A minibinder against an RNA 2',3'-cyclic phosphodiesterase

The target, an RNA 2',3'-cyclic phosphodiesterase from Peptostreptococcaceae: MRLFIGIYPPKEIIEYIYNIEEYLISKGIIGNYTKKENIHLTLKFLGETEEYKLSDIKKILNNYKKLNIHLKIDKISYFKRNNQAILWIGLSGDIEKLTTNVINLNDDLLKLGFQKETKKFKPHITIARKVKLDNLSLRIINNIQMKGLNFKINEINLIKSTLTKKGPIYETLY

The starting binder, of 76 residues: MSNFHNDYNQMFVEDLAEALLKNGYAKDEDEAFEKALKIYKELTRILKKLGFSQSGRIIIMYDLLDAVIEEFEKRQ

In silico complex, binder last:
């Protein structure tokens, strides 16, 4: 089964982010926008994982159910590849505390055979993939005034990902 | 980029499916996605066995896809 570890923001944050997606769609910015139910923050991608490991992963995640981490919605950014981009919202706030938890999580999961990544953790919420960016689209995106909403994170989840032609389907396992 | 893997893996399967359909290796979108997903699963299995990280697998898979698409464009 295909797994990752992630966080679902509170409903009011999901609604705010989805309203940004709707605004960009209304401005004619074409891409594969994240479904409302899929709006999330990924902490670690596990990939294809044997079912017998689930019990041990859940035991590890029990140590991450009372985090009390405060985050703030930051600016919209993108990664461009060829003629397409991934459009995402950055996060600020208790980033050092969040990163420390991700480091500890990576250390715990290494014992189960999940390799660490060498690249720096960058907390974000993806809002669209395969976005066609031009100068007009960039001006529209750069002119969005983000409200800087704050939210709290208490726990992280184990999530199953199923790839489909209409985008991923996520199921919270723990 | 270590925590952008969800986005890149889904996007790779979509991009591969599009390339298969456009170049006549699938009869419709359903078959194109099925073939792309099968290829993706084998690529990730092999690259994992060879010791590549999640990020390294994505880089290699996209480098291969870009090269394949470039070859398709030369043959039309």
């Amino acid at each position: 089964m295909r797994l990752f570890i992630g966080i679902y923001p509170p409903k009011e944050i999901i609604e705010y982010i989805y309203n940004i997606e709707e605004y960009l769609i209304s401005k004619g910015i074409i891409g594969n926008y994240t479904k409302k139910e899929n709006i999330h923050l990924t902490l670690k991608f596990l990939g294809e994982t044997e079912e017998y490991k689930l019990s041990d992963i859940k035991k590890i995640l029990n140590n991450y159910k009372k985090l009390n981490i405060h985050l703030k919605i930051d600016k919209i950014s993108y990664f461009k590849r060829n003629n397409q981009a991934i459009l995402w919202i950055g996060l600020s706030g208790d980033i050092e505390k969040l990163t420390t938890n991700v480091i500890n999580l990576n250390d715990d999961l290494l014992k189960l055979g999940f390799q660490k990544e060498t690249k720096k953790f960058k907390p974000h919420i993806t809002i669209a993939r395969k976005v066609k960016l031009d100068n007009l689209s960039l001006r529209i995106i750069n002119n969005i005034q983000m409200k800087g909403l704050n939210f709290k994170i208490n726990e992280i989840n184990l999530i199953k990902s199923t790839l489909t032609k209409k985008g991923p389907i996520y199921e919270t396992l723990y | 980029m270590s925590n952008f893997h969800n986005d890149y893996n889904q996007m790779f399967v979509e991009d591969l499916a599009e390339a298969l359909l456009k170049n006549g290796y699938a009869k419709d979108e359903d078959e194109a996605f099925e073939k792309a997903l099968k290829i993706y699963k084998e690529l990730t299995r092999i690259l994992k066995k060879l010791g590549f990280s999640q990020s390294g697998r994505i880089i290699i898979m996209y480098d291969l896809l870009d090269a394949v698409i470039e070859e398709f464009e030369k043959r039309q």

The site lay across several target strands and their neighboring loops. It offered the hydrophobic side chains F45, F79, I86, W88 and L163, along with the basic R2, R81, R129, K130 and K165. The binder's N-terminal loop and first helix made much of the interface, flanked by its second and third helices.

All structures and outcomes here came from a predictive model, and real binding may differ. Each mutant was built on and compared with the template, the best design up to that point. Mutations always refer to the binder.

The first mutant combined N to Q at position 3 with Y to L at position 8. Its predicted affinity seemed about the same as the template's. In the binder's loop, Q3 gave up the asparagine's contacts with target F121 and K122 but hydrogen bonded to H124 through its backbone. In helix 1, L8 still packed on target I86 and also reached F79, so gains may have offset losses. The template stayed.

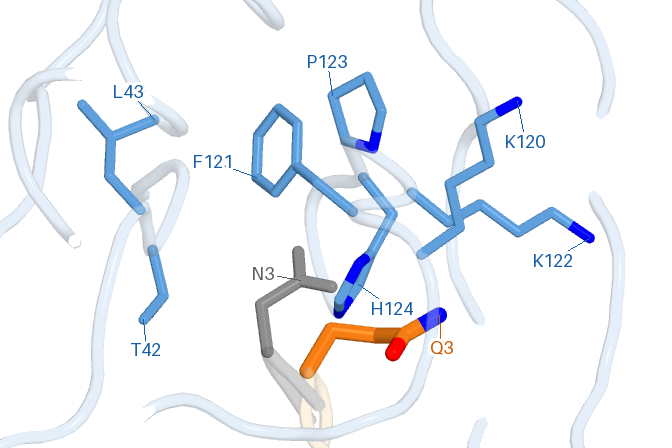
N to Q at position 3 near target F121, K122 and H124, with the old side chain gray, the new one orange and target residues blue. These views use one predicted model apiece and draw its polar contacts as dashes; the text goes by what most predictions agree on, which may be fewer bonds.

Next came N to I at position 3 with N to Q at position 6, and here predicted binding deteriorated. I3 packed on target F121, K122 and H124 without the earlier hydrogen bonds. Q6, in helix 1, stayed against target F4 and F45 and added hydrogen bonds to H40 and T42. Losing the loop's polar contacts may have outweighed that gain, though neither mutation was tested alone. Both were dropped.

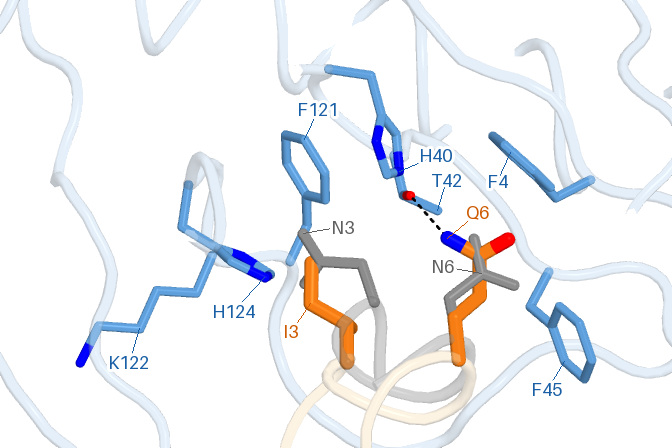
N to I at position 3 and N to Q at position 6, with target H40, T42, F45, K122 and H124.

Relative to the template, M to E at position 11 with Q to Y at position 54 made a far poorer binder in the model. M11 had lain against target I86, R129 and K130, whereas E11 touched only K130. In helix 3, Y54 kept the packing on target F45 but lost the hydrogen bond to the L46 backbone. A charge probably suited the methionine's partly greasy niche badly, but either mutation could have caused the drop, and neither was kept.

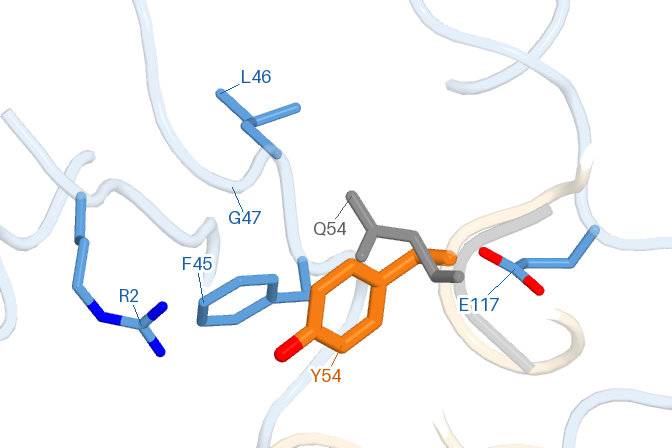
Q to Y at position 54, with target F45, L46 and E117.

With E to K at position 14 and S to A at position 53, the binder was expected to bind less avidly. E14, in helix 1, had a hydrogen bond to target N32 and a salt bridge to R129, while K14 only grazed N32 and K130. Loop position 53 hardly met the target either way. I suspected the unreplaced contacts at position 14, though the pairing left that open. The template stood.

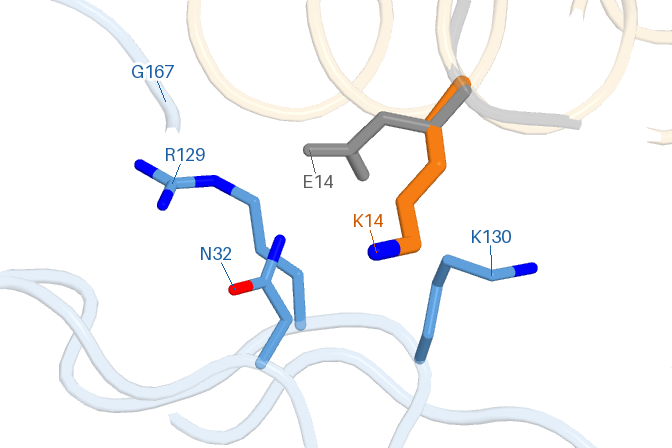
E to K at position 14, with target N32, R129 and K130.

Owing to N to D at position 6, the modelled complex strengthened. The asparagine had simply packed on target F4 and F45. The aspartate kept F45, formed a salt bridge with R2 and hydrogen bonded to S161 and Y170. Being nearly the same shape, it presumably gained by placing a negative charge among an arginine and hydroxyl groups. This mutant became the template.

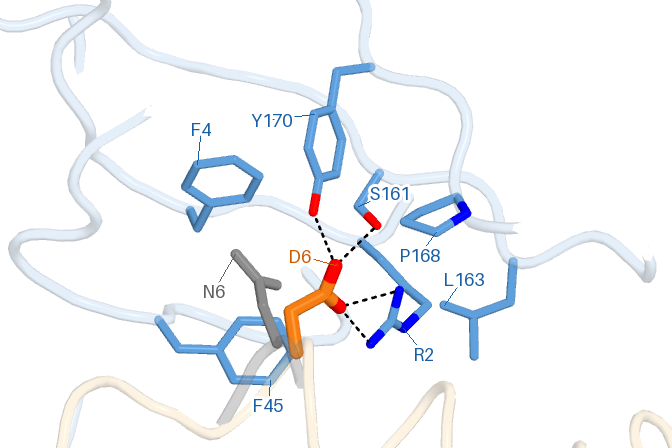
N to D at position 6, with target R2, F45, S161 and Y170.

Grafting D to N at position 15 and F to W at position 33 onto that template improved its predicted grip. N15 exchanged a salt bridge with target K130 for hydrogen bonds to both K130 and Q84. In helix 2, W33 covered target L163, T164 and K165 as the phenylalanine had, although binder L37 lost touch with L163. The amide's added partner or the larger ring could have been responsible. Both went forward in the new template.

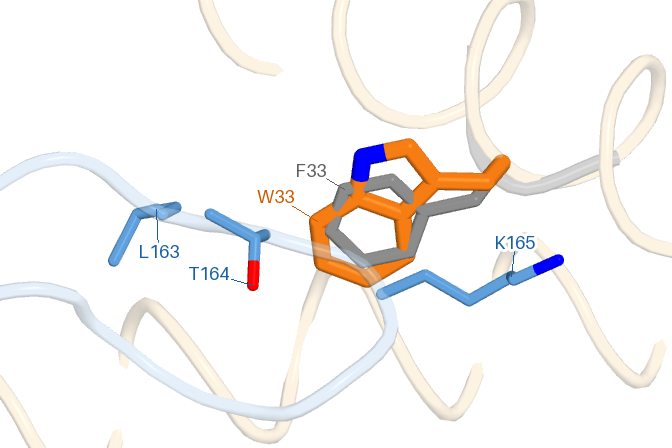
F to W at position 33, with target L163, T164 and K165.

After F to Y at position 52, computed affinity appeared unchanged. This loop residue had no stable target contact, and the tyrosine only brushed Q115, so its hydroxyl presumably had little to do. It was not retained.

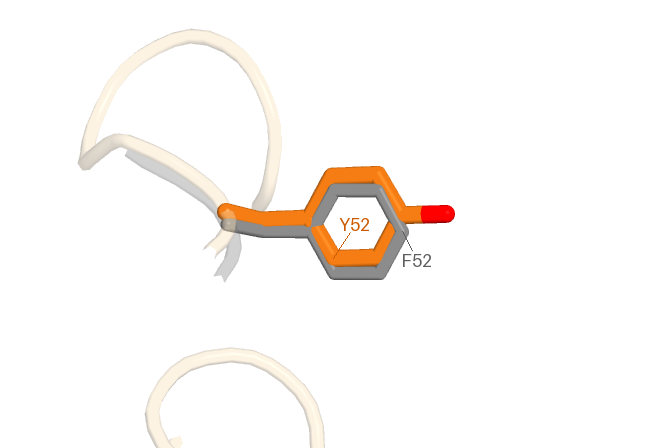
F to Y at position 52, with no target residue near enough to be drawn.

For F to N at position 4 with Y to N at position 62, predicted binding held steady. Binder F4 had nestled among target F79, W88, K122 and H124, of which N4 kept only H124. In helix 3, N62 still packed on target R81 and added a backbone hydrogen bond to it, while binder D63 gained a salt bridge there. These might have compensated for the lost ring. The template remained.

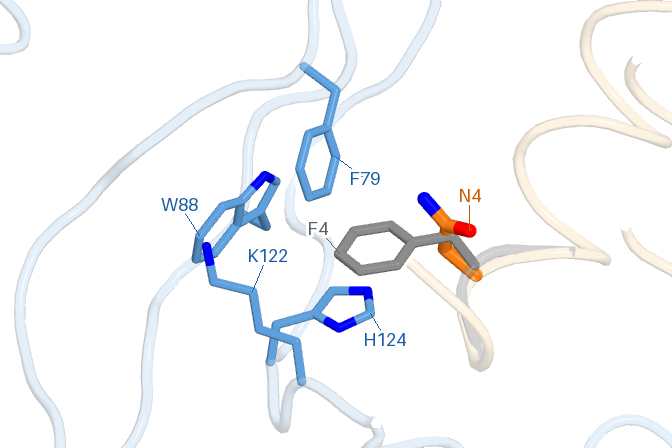
F to N at position 4, with target F79, W88, K122 and H124.

H to L at position 5 with D to E at position 7, both in helix 1, gave a binder predicted to be poorer than the template. L5 kept target F45 but lost the histidine's contact with E117. E7 packed on and hydrogen bonded to target T126, just as D7 had. So modest a change in contacts did not clearly explain the result, and the pair was discarded.

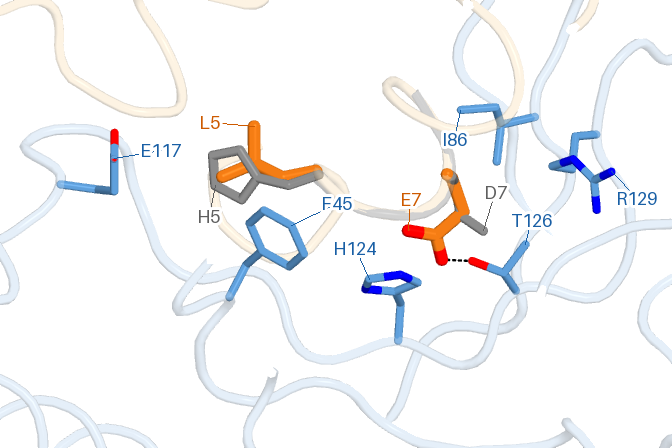
H to L at position 5 and D to E at position 7, with target F45, E117 and T126.

With F to N at position 4 alone, the model suggested binding much as before. N4 merely skimmed target F79 and H124, while binder M1 settled against K122 and H124, perhaps filling in. Evidently the ring was dispensable even without the mutation at position 62. The template kept F4.

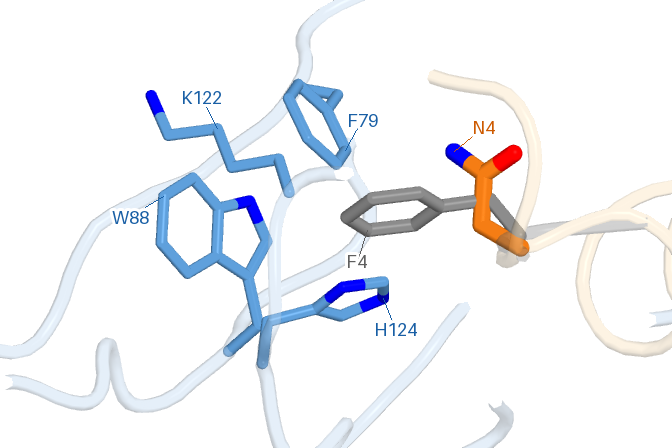
The lone F to N mutation at position 4, with target F79, W88, K122 and H124.

Under Y to F at position 8 and E to Y at position 29, the computed complex stayed about as strong. F8 packed on target I86 as the tyrosine had, suggesting that the hydroxyl was unnecessary. Y29, in helix 2, turned a glancing contact with target K165 into packing, to no evident benefit. Neither was adopted.

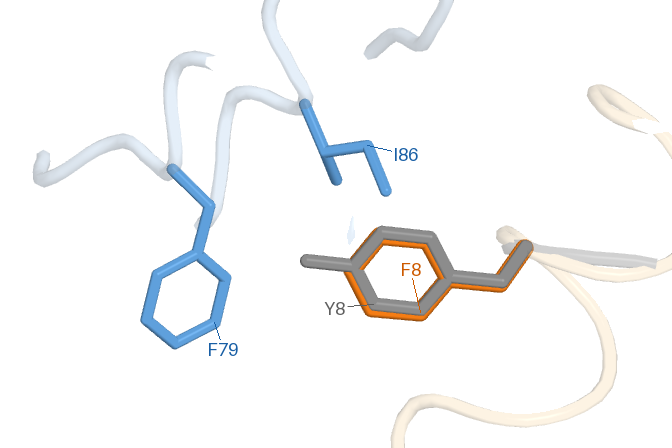
Y to F at position 8, with target F79 and I86.

Adding E to R at position 14 and D to E at position 63 left the predicted grip about the same. R14 lost the salt bridge to target R129 but packed on N32 and K130 and hydrogen bonded to the K165 backbone. Binder D7 took over R129, while D6 lost its hydrogen bonds to S161 and Y170. E63, in helix 3, shed a faint contact with target R81. A positive charge at position 14 could thus be tolerated, possibly because new contacts replaced the old. The template was unchanged.

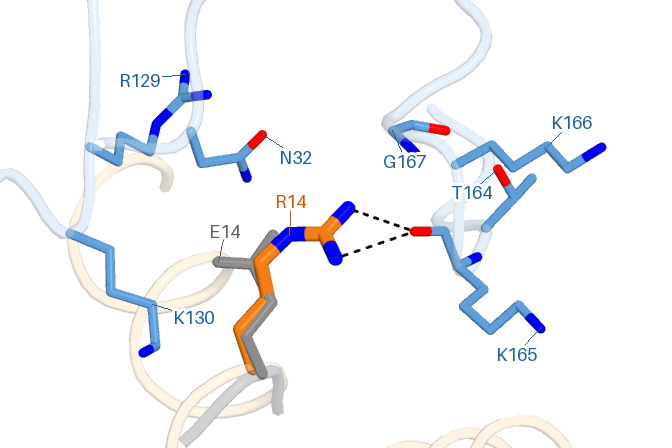
E to R at position 14, with target N32, R129, K130 and K165.

The mutant with D to E at position 66, in helix 3, seemed to match the template's predicted affinity. The longer acid preserved both the salt bridge to target R81 and the hydrogen bond to N82, so length apparently mattered little. D66 stayed.

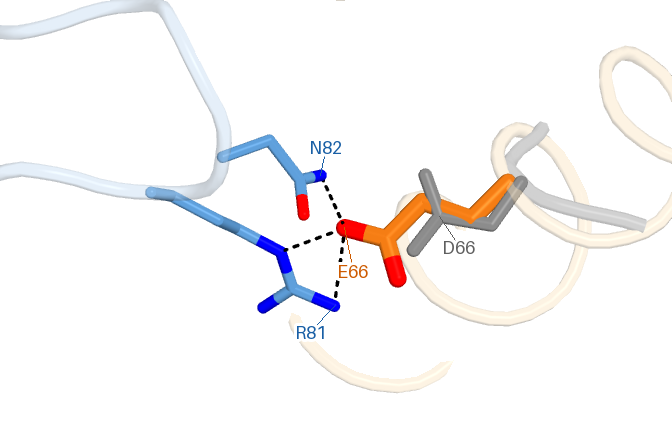
D to E at position 66, with target R81 and N82.

For Y to E at position 62 with D to Q at position 66, modelled binding held level. Q66 lost the salt bridge to target R81 and only grazed N82, but E62 formed its own bridge to R81 in place of the tyrosine's packing. The charge pair had moved one helical turn, which may explain the tie. The template was retained.

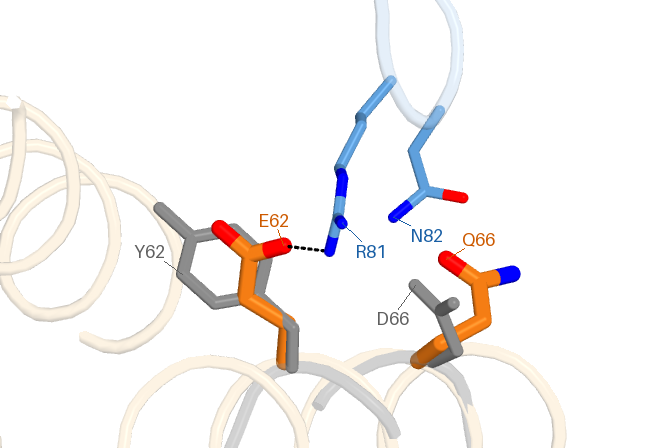
Y to E at position 62 and D to Q at position 66, with target R81 and N82.

Against the template, S to Y at position 2 with E to A at position 29 made an equivalent binder in the prediction. Loop residue Y2 left target E117 to pack on F79 and K119, while A29 remained as marginal to K165 as the glutamate had been. The loop probably just traded one resting place for another, and neither mutation was kept.

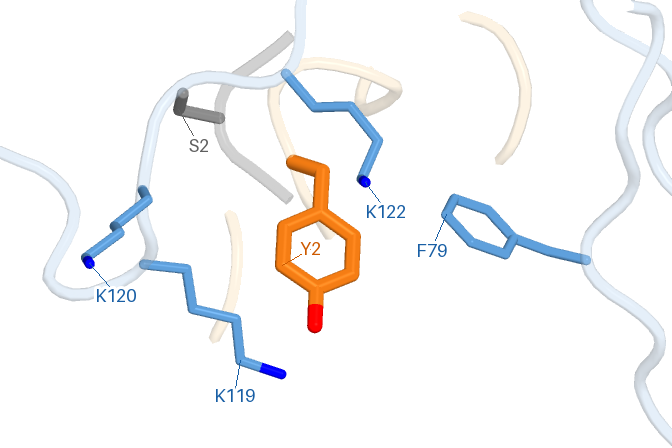
S to Y at position 2, with the old binder laid onto the new pose and target F79 and K119 drawn.

The best design therefore carried N to D at position 6, D to N at position 15 and F to W at position 33. It was predicted to bind better than the start, with a confidently modelled interface.

Its sequence: MSNFHDDYNQMFVENLAEALLKNGYAKDEDEAWEKALKIYKELTRILKKLGFSQSGRIIIMYDLLDAVIEEFEKRQ

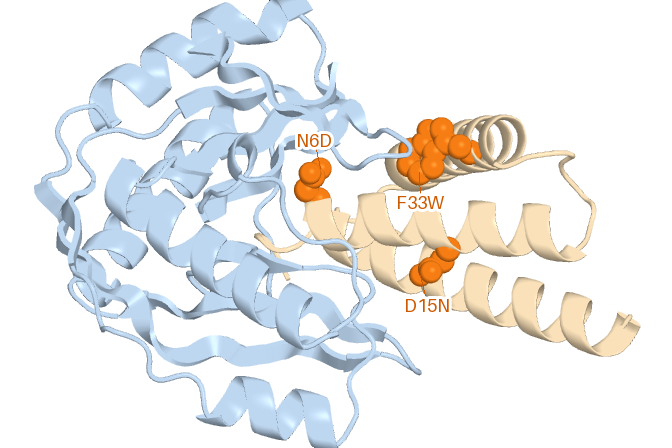
The final complex, with the target pale blue, the binder pale orange and the side chains that differ from the start as orange spheres.

The predictions most clearly favored a short acid at binder position 6, facing target R2, S161 and Y170. They also favored, as a pair, an amide at 15 for target Q84 and K130 and a large aromatic at 33 over L163. Binder Q10 and Y40 contacted L163 too, but were never varied. Position 8 accepted several hydrophobic side chains against target I86, and an acid at either 62 or 66 could pair with R81. Positions 2, 4, 29 and 52 tolerated the changes tried.

The warnings all came from double mutants and so were less specific. Above all, the predictions favored keeping the hydrophobic M11 and the hydrogen-bonding Q54 over an acid and an aromatic there. They also favored a polar residue at 3 near target H124, H5 and D7 by E117 and T126, and a side chain at 14 able to engage the target around N32 and R129. Isoleucine at 3, leucine at 5, glutamine at 6, glutamate at 7, lysine at 14 and alanine at 53 appeared only in mutants predicted to bind less well, and are best treated with caution.